Client: My target is a PilZ domain-containing protein from Hyphomonas: MTTMNRRGRRTQLAETGLIRIGLFRKLQCEIRDVSPGGARIVIPEGAELPEEFRMRLPHFKTPRHCIRRWQCGSETGVEFKQD

My starting antibody Fv, numbered sequentially along each chain, is: VH: EVQLQESGPSLVKPSQTLSLTCSVTGDSVTSNVWSWIRKFPGNKLEYMGYISSIGKTGYHPSLKSRISITRDTSKNQYYLQLNSVTTEDTATYYCARVPPPYWGQGTSVTVSS VL: DIVLTQSPATLSVTPGDSVSLSCRASQSIGSSLHWYQQKSHESPRLLIKYGSTLESGIPSRFSGSGSGTDFTLSINSVETEDFGMYFCQQVNKTPFTFGGGTKLEIK

Predicted starting complex, target first:
């Protein structure tokens, strides 16, 4: 049971991000939380992220510029840079 | 407003298990990374370990054989268990959320015969 | 494990002095460093997050700088309430280790 009482879908499993590293590398991630200022994501185990990268989110038309702020195993906190 | 409150015994005998509870309000123990940290006499801080939003744990290597961090999502609590304590484990124990960091008030634990 | 080395261990100053506290990491941690103040019998109080971002509610006399391995906490015109312990913590990689602390005391 991963959803509300009426079995509506509230799971973050339907929310995936696409991280771009350089020109050719891409990583899928699970978006656990998102706000105007940042996101908390789960990356593939063993993956390494640079300090800055771009990430496409489901509800945004353009990739967001992300700063990796903390990493706890596969769970990573990022901040969105707008300037 | 996020609040964290430690609870548990203030005195534990050597070789016993130290068990502490962190009660969380204003946030869910499944929504962030939740940590245990202790402060020794002499003002040295040690990061003991965490339980992540997805239930994964990670522990300081020096404690790995004796430490366990678990949670109860129905009570919105997470727990520290430290086995086989010695007087070297005498400290103030804090629970804390990682980002943004919020700290509990701390609970003093003395390990003495 | 990432080792954080704080210096000096003790800093004796008069209110009104401006001071800098150092934290060095044994490997690059980017900007994933927090600064805390801890007074006797209190929980740590977050001052600076991610190397240079002032936490809401913290007086502007506190500032942080640095990235990579070398970080500095600056206090412009120390006030009497600023005396106590100061710790750095890295959040780049677990375990999220702390520095040994700097005691800021009245001269």
């Amino acid at each position: 049971m991963t959803t509300m009482n009426r079995r509506g879908r509230r799971t973050q499993l339907a929310e995936t991000g696409l991280i771009r590293i350089g020109l050719f590398r891409k990583l899928q991630c699970e978006i656990r939380d998102v706000s105007p200022g940042g996101a908390r994501i789960v990356i593939p185990e063993g993956a390494e992220l640079p300090e800055e990268f771009r990430m496409r989110l489901p509800h945004f038309k353009t990739p967001r510029h992300c700063i990796r702020r903390w990493q706890c195993g596969s769970e990573t906190g990022v901040e969105f840079k707008q300037d | 407003e996020v609040q964290l409150q430690e609870s548990g015994p203030s005195l534990v005998k050597p070789s016993q298990t130290l068990s502490l509870t962190c009660s969380v309000t204003g946030d869910s123990v499944t929504s962030n990374v939740w940590s245990w940290i202790r402060k020794f006499p002499g003002n040295k801080l040690e990061y003991m370990g965490y339980i992540s939003s997805i239930g994964k744990t990670g522990y300081h290597p020096s404690l790995k054989s004796r430490i366990s961090i678990t949670r109860d999502t129905s009570k919105n609590q997470y727990y520290l268990q430290l086995n086989s304590v010695t007087t070297e484990d005498t400290a103030t124990y804090y629970c804390a959320r990682v980002p943004p960091p919020y700290w509990g008030q701390g609970t003093s634990v003395t390990v003495s015969s | 494990d990432i080792v954080l080395t704080q210096s000096p261990a003790t800093l004796s100053v008069t209110p009104g002095d401006s001071v800098s506290l150092s934290c060095r990491a044994s490997q690059s941690i980017g900007s994933s460093l927090h600064w805390y103040q801890q007074k006797s019998h209190e929980s740590p109080r977050l001052l600076i997050k991610y190397g240079s971002t002032l936490e809401s509610g913290i007086p502007s006399r506190f500032s942080g700088s640095g990235s990579g391995t070398d970080f500095t906490l600056s206090i412009n015109s120390v006030e009497t309430e600023d005396f106590g312990m100061y710790f750095c913590q890295q959040v780049n990689k677990t375990p999220f280790t702390f520095g040994g602390g700097t005691k800021l005391e009245i001269k």

Consultant: Every structure and effect here is a computed prediction, unconfirmed by experiment.

Client: Light V91, in CDR-L3, packs against target W70 and makes a backbone hydrogen bond with Q71. I need a binder at least as good as the start. Does V91I clear that bar?

Consultant: Yes, it is predicted to match it. Isoleucine keeps both contacts, and its extra carbon apparently adds little. The start remains the incumbent.

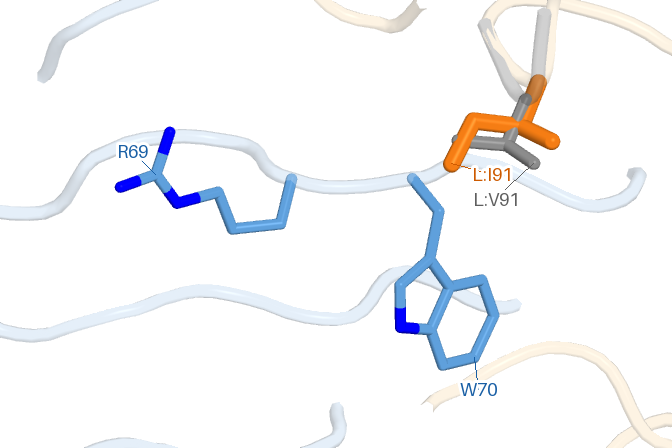
Light V91I beside target R69 and W70, with the old side chain gray, the new one orange and target residues blue. Only one of the repeated predictions is pictured each time, with dashes for its possible hydrogen bonds; the description keeps to bonds found in a majority of the models.

Client: Heavy Y50, in CDR-H2, rests on target C72. Does Y50R leave binding intact?

Consultant: No, it impairs predicted binding. The modelled pose is too uncertain to read contacts from, though a charged side chain may suit that cysteine poorly. Tyrosine stays.

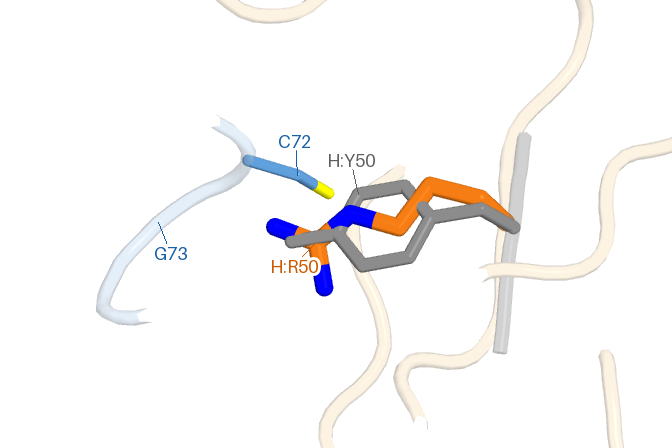
Heavy Y50R with target C72 and G73.

Client: Light F96, in CDR-L3, lies against target Q71 and C72. Does F96L weaken the interaction?

Consultant: No, the predicted interaction tightens greatly, making this the incumbent. Leucine touches only C72, while heavy S53 gains a hydrogen bond to target R32. The interface may settle differently, but the contacts don't explain so large a gain.

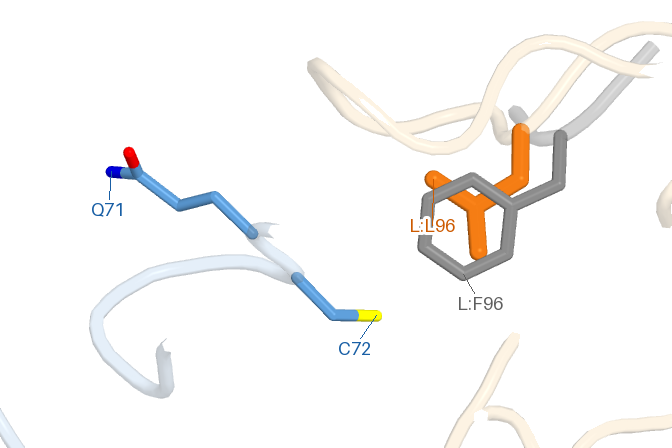
Light F96L with target Q71 and C72.

Client: Heavy S53, in CDR-H2, hydrogen-bonds to target R32, R40 and E75. Does S53Y at least equal the incumbent?

Consultant: No, it is predicted to fall far short. Tyrosine packs against those residues instead and bonds to the target's I41 backbone. Heavy S52 and I54 gain contacts with E75, but heavy V33 loses it, and light Y50 loses target W70. In this design the ring seems to unsettle the wider interface, so serine stays.

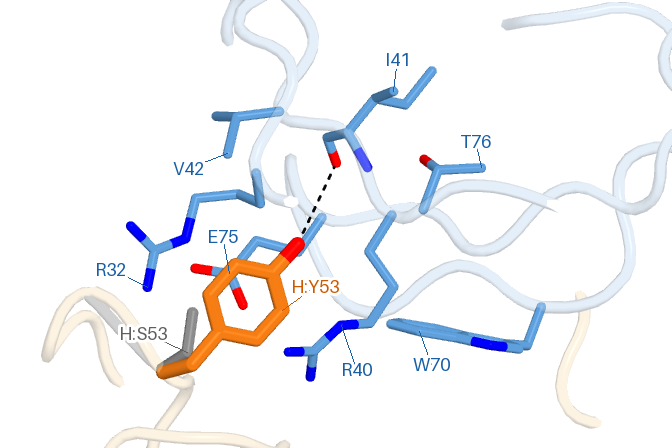
Heavy S53Y near target R32, R40, I41 and E75, with the old binder superimposed on the new pose.

Client: Heavy P99, in CDR-H3, touches target W70. Does P99F preserve binding?

Consultant: Yes, predicted binding is essentially untouched. Phenylalanine also meets W70. Light S28 gains a hydrogen bond to target E51, while heavy S53 and I54 lose target R32 and V42 respectively, perhaps an even trade. Proline stays.

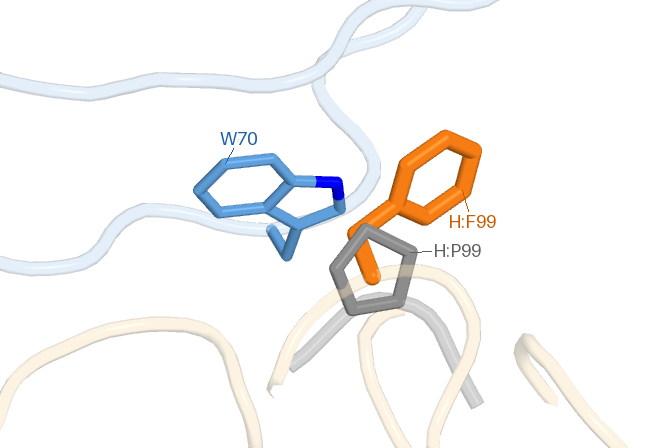
Heavy P99F with target W70.

Client: Light L96 contacts target C72. Does L96W weaken the interaction?

Consultant: No, it tightens in the prediction, and this becomes the incumbent. Tryptophan spans target W70, Q71 and C72 and hydrogen-bonds to the Q71 backbone, although heavy P99 loses W70. Its ring NH is a donor that leucine and phenylalanine lack, which may matter more than size.

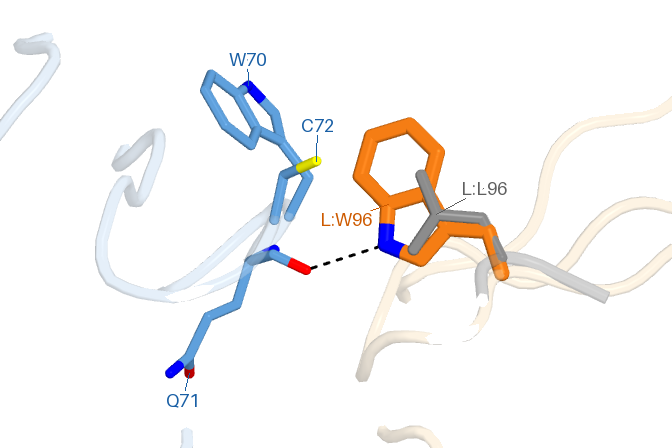
Light L96W with target W70, Q71 and C72.

Client: Heavy V33, in CDR-H1, packs against target W70, C72 and E75. Does V33H hold the incumbent's level?

Consultant: No, its predicted binding is far weaker. Histidine touches the same residues and heavy P99 regains W70, but heavy S31 and N32 lose hydrogen bonds to target R40, as does heavy S53 to R32. The larger, polar ring probably displaces its neighbours. Valine stays.

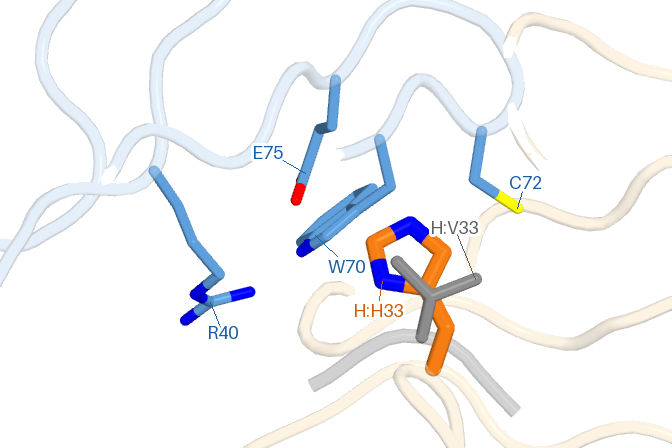
Heavy V33H with target R40, W70, C72 and E75.

Client: Heavy I54, in CDR-H2, leans on target R32 and V42. Does I54F leave binding intact?

Consultant: No, it is predicted to impair binding. Phenylalanine keeps only V42, and hydrogen bonds from heavy N32 to target R40 and heavy S53 to target R32 disappear. A rigid ring may fit poorly here, so isoleucine stays.

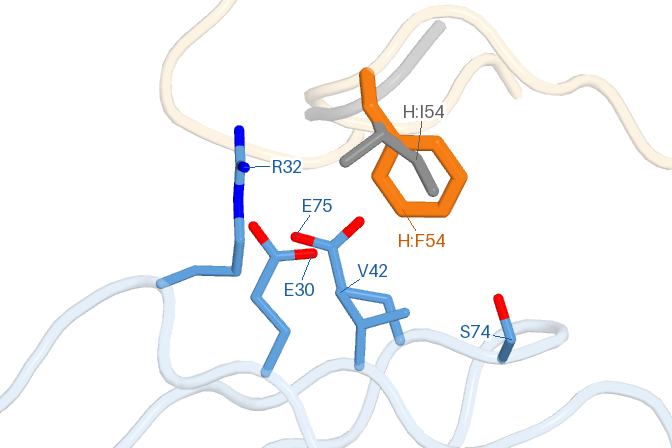
Heavy I54F with target R32 and V42.

Client: Light N92, in CDR-L3, hydrogen-bonds to target R68 through both side chain and backbone. Does N92W weaken the interaction?

Consultant: No, the modelled interaction tightens, giving a new incumbent. Tryptophan keeps the backbone bond and packs against target E51 and R68, and heavy P99 regains target W70. The same two heavy-chain bonds vanish as with I54F, so losing them need not be decisive. A broad ring against those long side chains plausibly outweighs the losses.

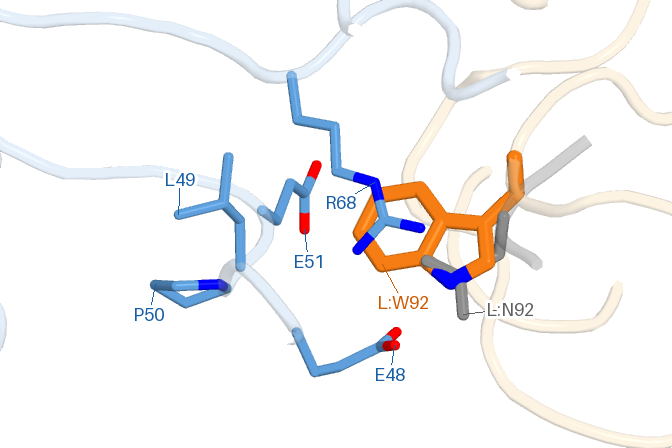
Light N92W with target E51 and R68.

Client: Heavy S53 now bonds to target R40 and E75. With both light-chain tryptophans present, does S53Y measure up to the incumbent?

Consultant: Yes, it matches it in the prediction. Tyrosine trades those bonds for packing against target R32, R40 and E75, and heavy S52 and I54 again pick up E75. Nothing is lost elsewhere this time, perhaps because the tryptophans steady the pose. With no gain, serine stays.

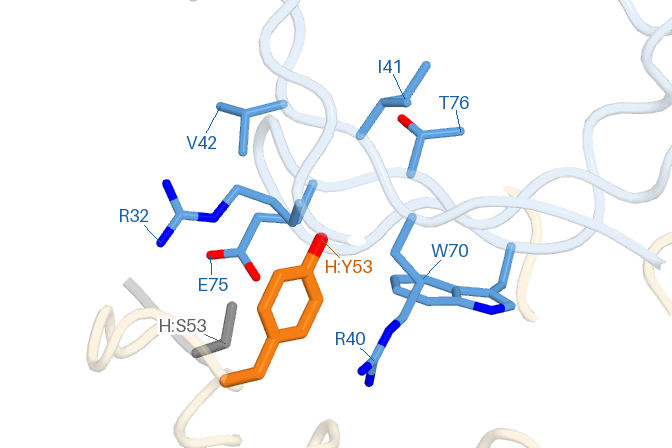
Heavy S53Y with target R32, R40 and E75.

Client: Light V91 still touches target W70 and bonds to Q71. Does binding survive V91R?

Consultant: No, predicted binding is severely impaired. The backbone bond remains and light S31 gains one to target E51, but arginine no longer packs on W70. Since isoleucine is tolerated, this spot probably needs a compact hydrophobic side chain. Valine stays.

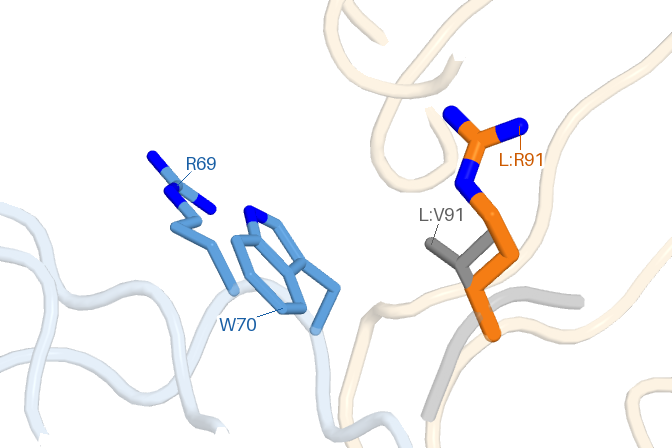
Light V91R with target R69 and W70.

Client: Light T94, in CDR-L3, sits against target C72 and hydrogen-bonds to the G73 backbone. Does T94L weaken the interaction?

Consultant: Yes, it weakens the predicted interaction. Leucine retains C72 but has no hydroxyl to bond with G73, the likely cost. Threonine stays.

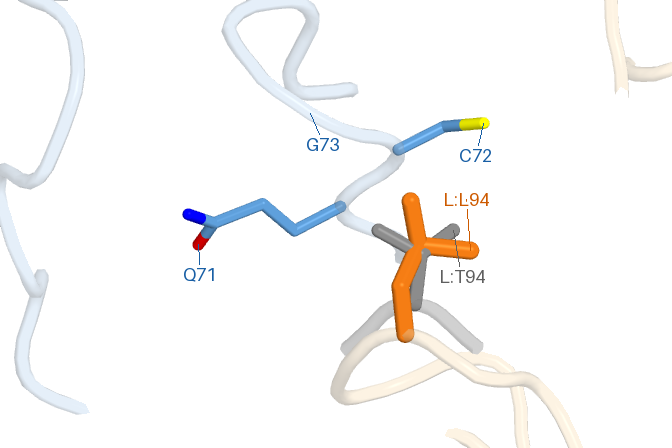
Light T94L with target C72 and G73.

Client: Light K93, in CDR-L3, only grazes target E48, R68 and Q71. Is K93V at least as good as the incumbent?

Consultant: Yes, the two are predicted to be about level. Valine just brushes R68 and Q71, suggesting that this side chain contributes little. Lysine stays.

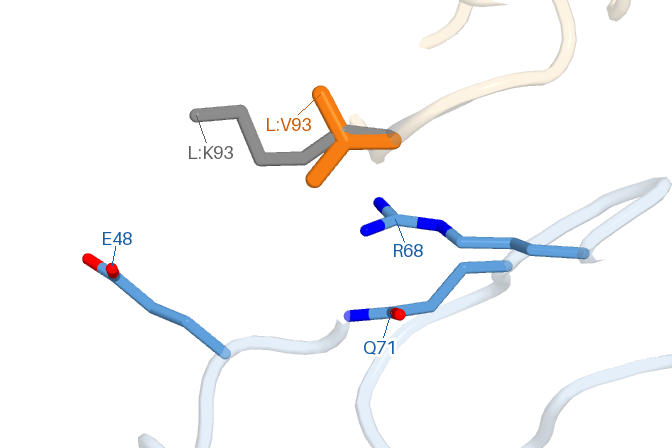
Light K93V with target E48, R68 and Q71.

Client: Light Y50, in CDR-L2, packs against target R69. Does Y50F leave binding intact?

Consultant: Yes, modelled binding is essentially unchanged. Phenylalanine touches R69 and also target W70, so the hydroxyl seems dispensable. The incumbent keeps tyrosine.

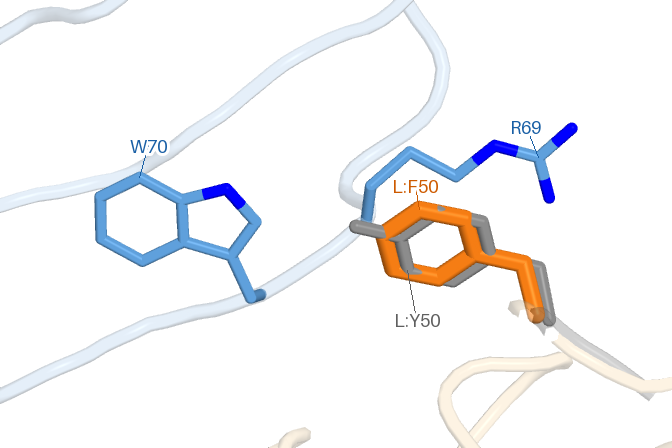
Light Y50F with target R69 and W70.

Client: Heavy I54 now makes only glancing contact with target R32, V42 and E75. Does I54E weaken the interaction?

Consultant: No, the predicted interaction is essentially unaffected. Glutamate forms a salt bridge with R32 but also approaches target E30, so attraction and repulsion may cancel. Isoleucine stays.

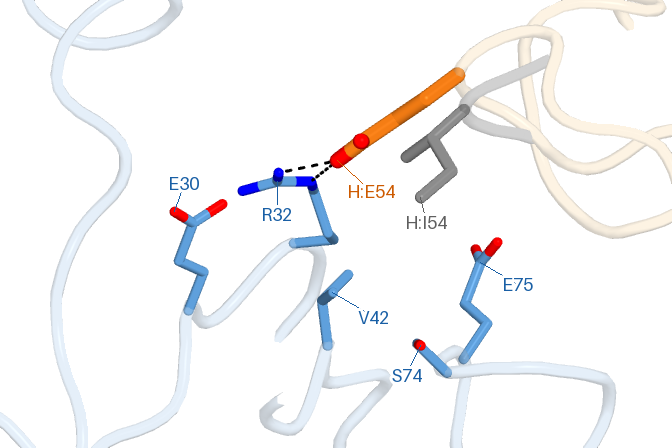
Heavy I54E with target E30 and R32.

Client: Which design is best overall?

Consultant: The one carrying light N92W and light F96W, the latter reached through leucine. It has a confidently modelled interface and is predicted to bind far better than the start: VH: EVQLQESGPSLVKPSQTLSLTCSVTGDSVTSNVWSWIRKFPGNKLEYMGYISSIGKTGYHPSLKSRISITRDTSKNQYYLQLNSVTTEDTATYYCARVPPPYWGQGTSVTVSS VL: DIVLTQSPATLSVTPGDSVSLSCRASQSIGSSLHWYQQKSHESPRLLIKYGSTLESGIPSRFSGSGSGTDFTLSINSVETEDFGMYFCQQVWKTPWTFGGGTKLEIK

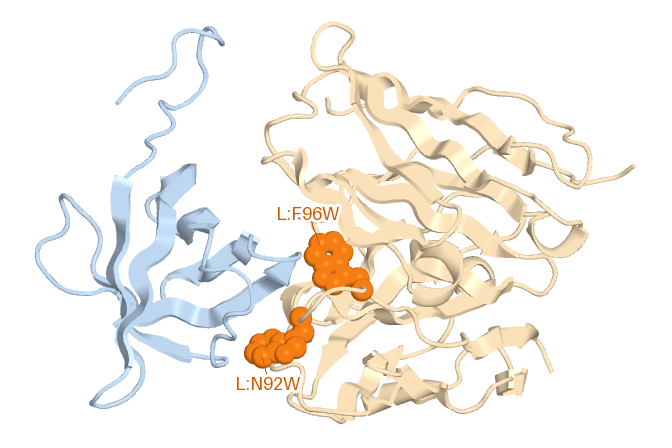
The final complex, with the target pale blue, the binder pale orange and side chains that differ from the start as orange spheres.

Client: What does this target want from a binder?

Consultant: The predictions favor close packing along the target strand from R68 to C72, with hydrogen bonds to its backbone. Light CDR-L3 supplies much of this: tryptophan at 96 across W70, Q71 and C72, tryptophan at 92 against E51 and R68, valine or isoleucine at 91, and threonine at 94 to reach G73. Tyrosine or phenylalanine at light 50 covers target R69.

On the heavy chain, they favor compact V33 against target W70 and C72, Y50 against C72, and S53 bonding to target R40 and E75. Light 93 and heavy 99 tolerate the substitutions tried, without gain.

They disfavor arginine at light 91 or heavy 50, histidine at heavy 33, phenylalanine at heavy 54 and leucine at light 94. Tyrosine at heavy 53 is neutral at best, and its cost depends on the rest of the binder.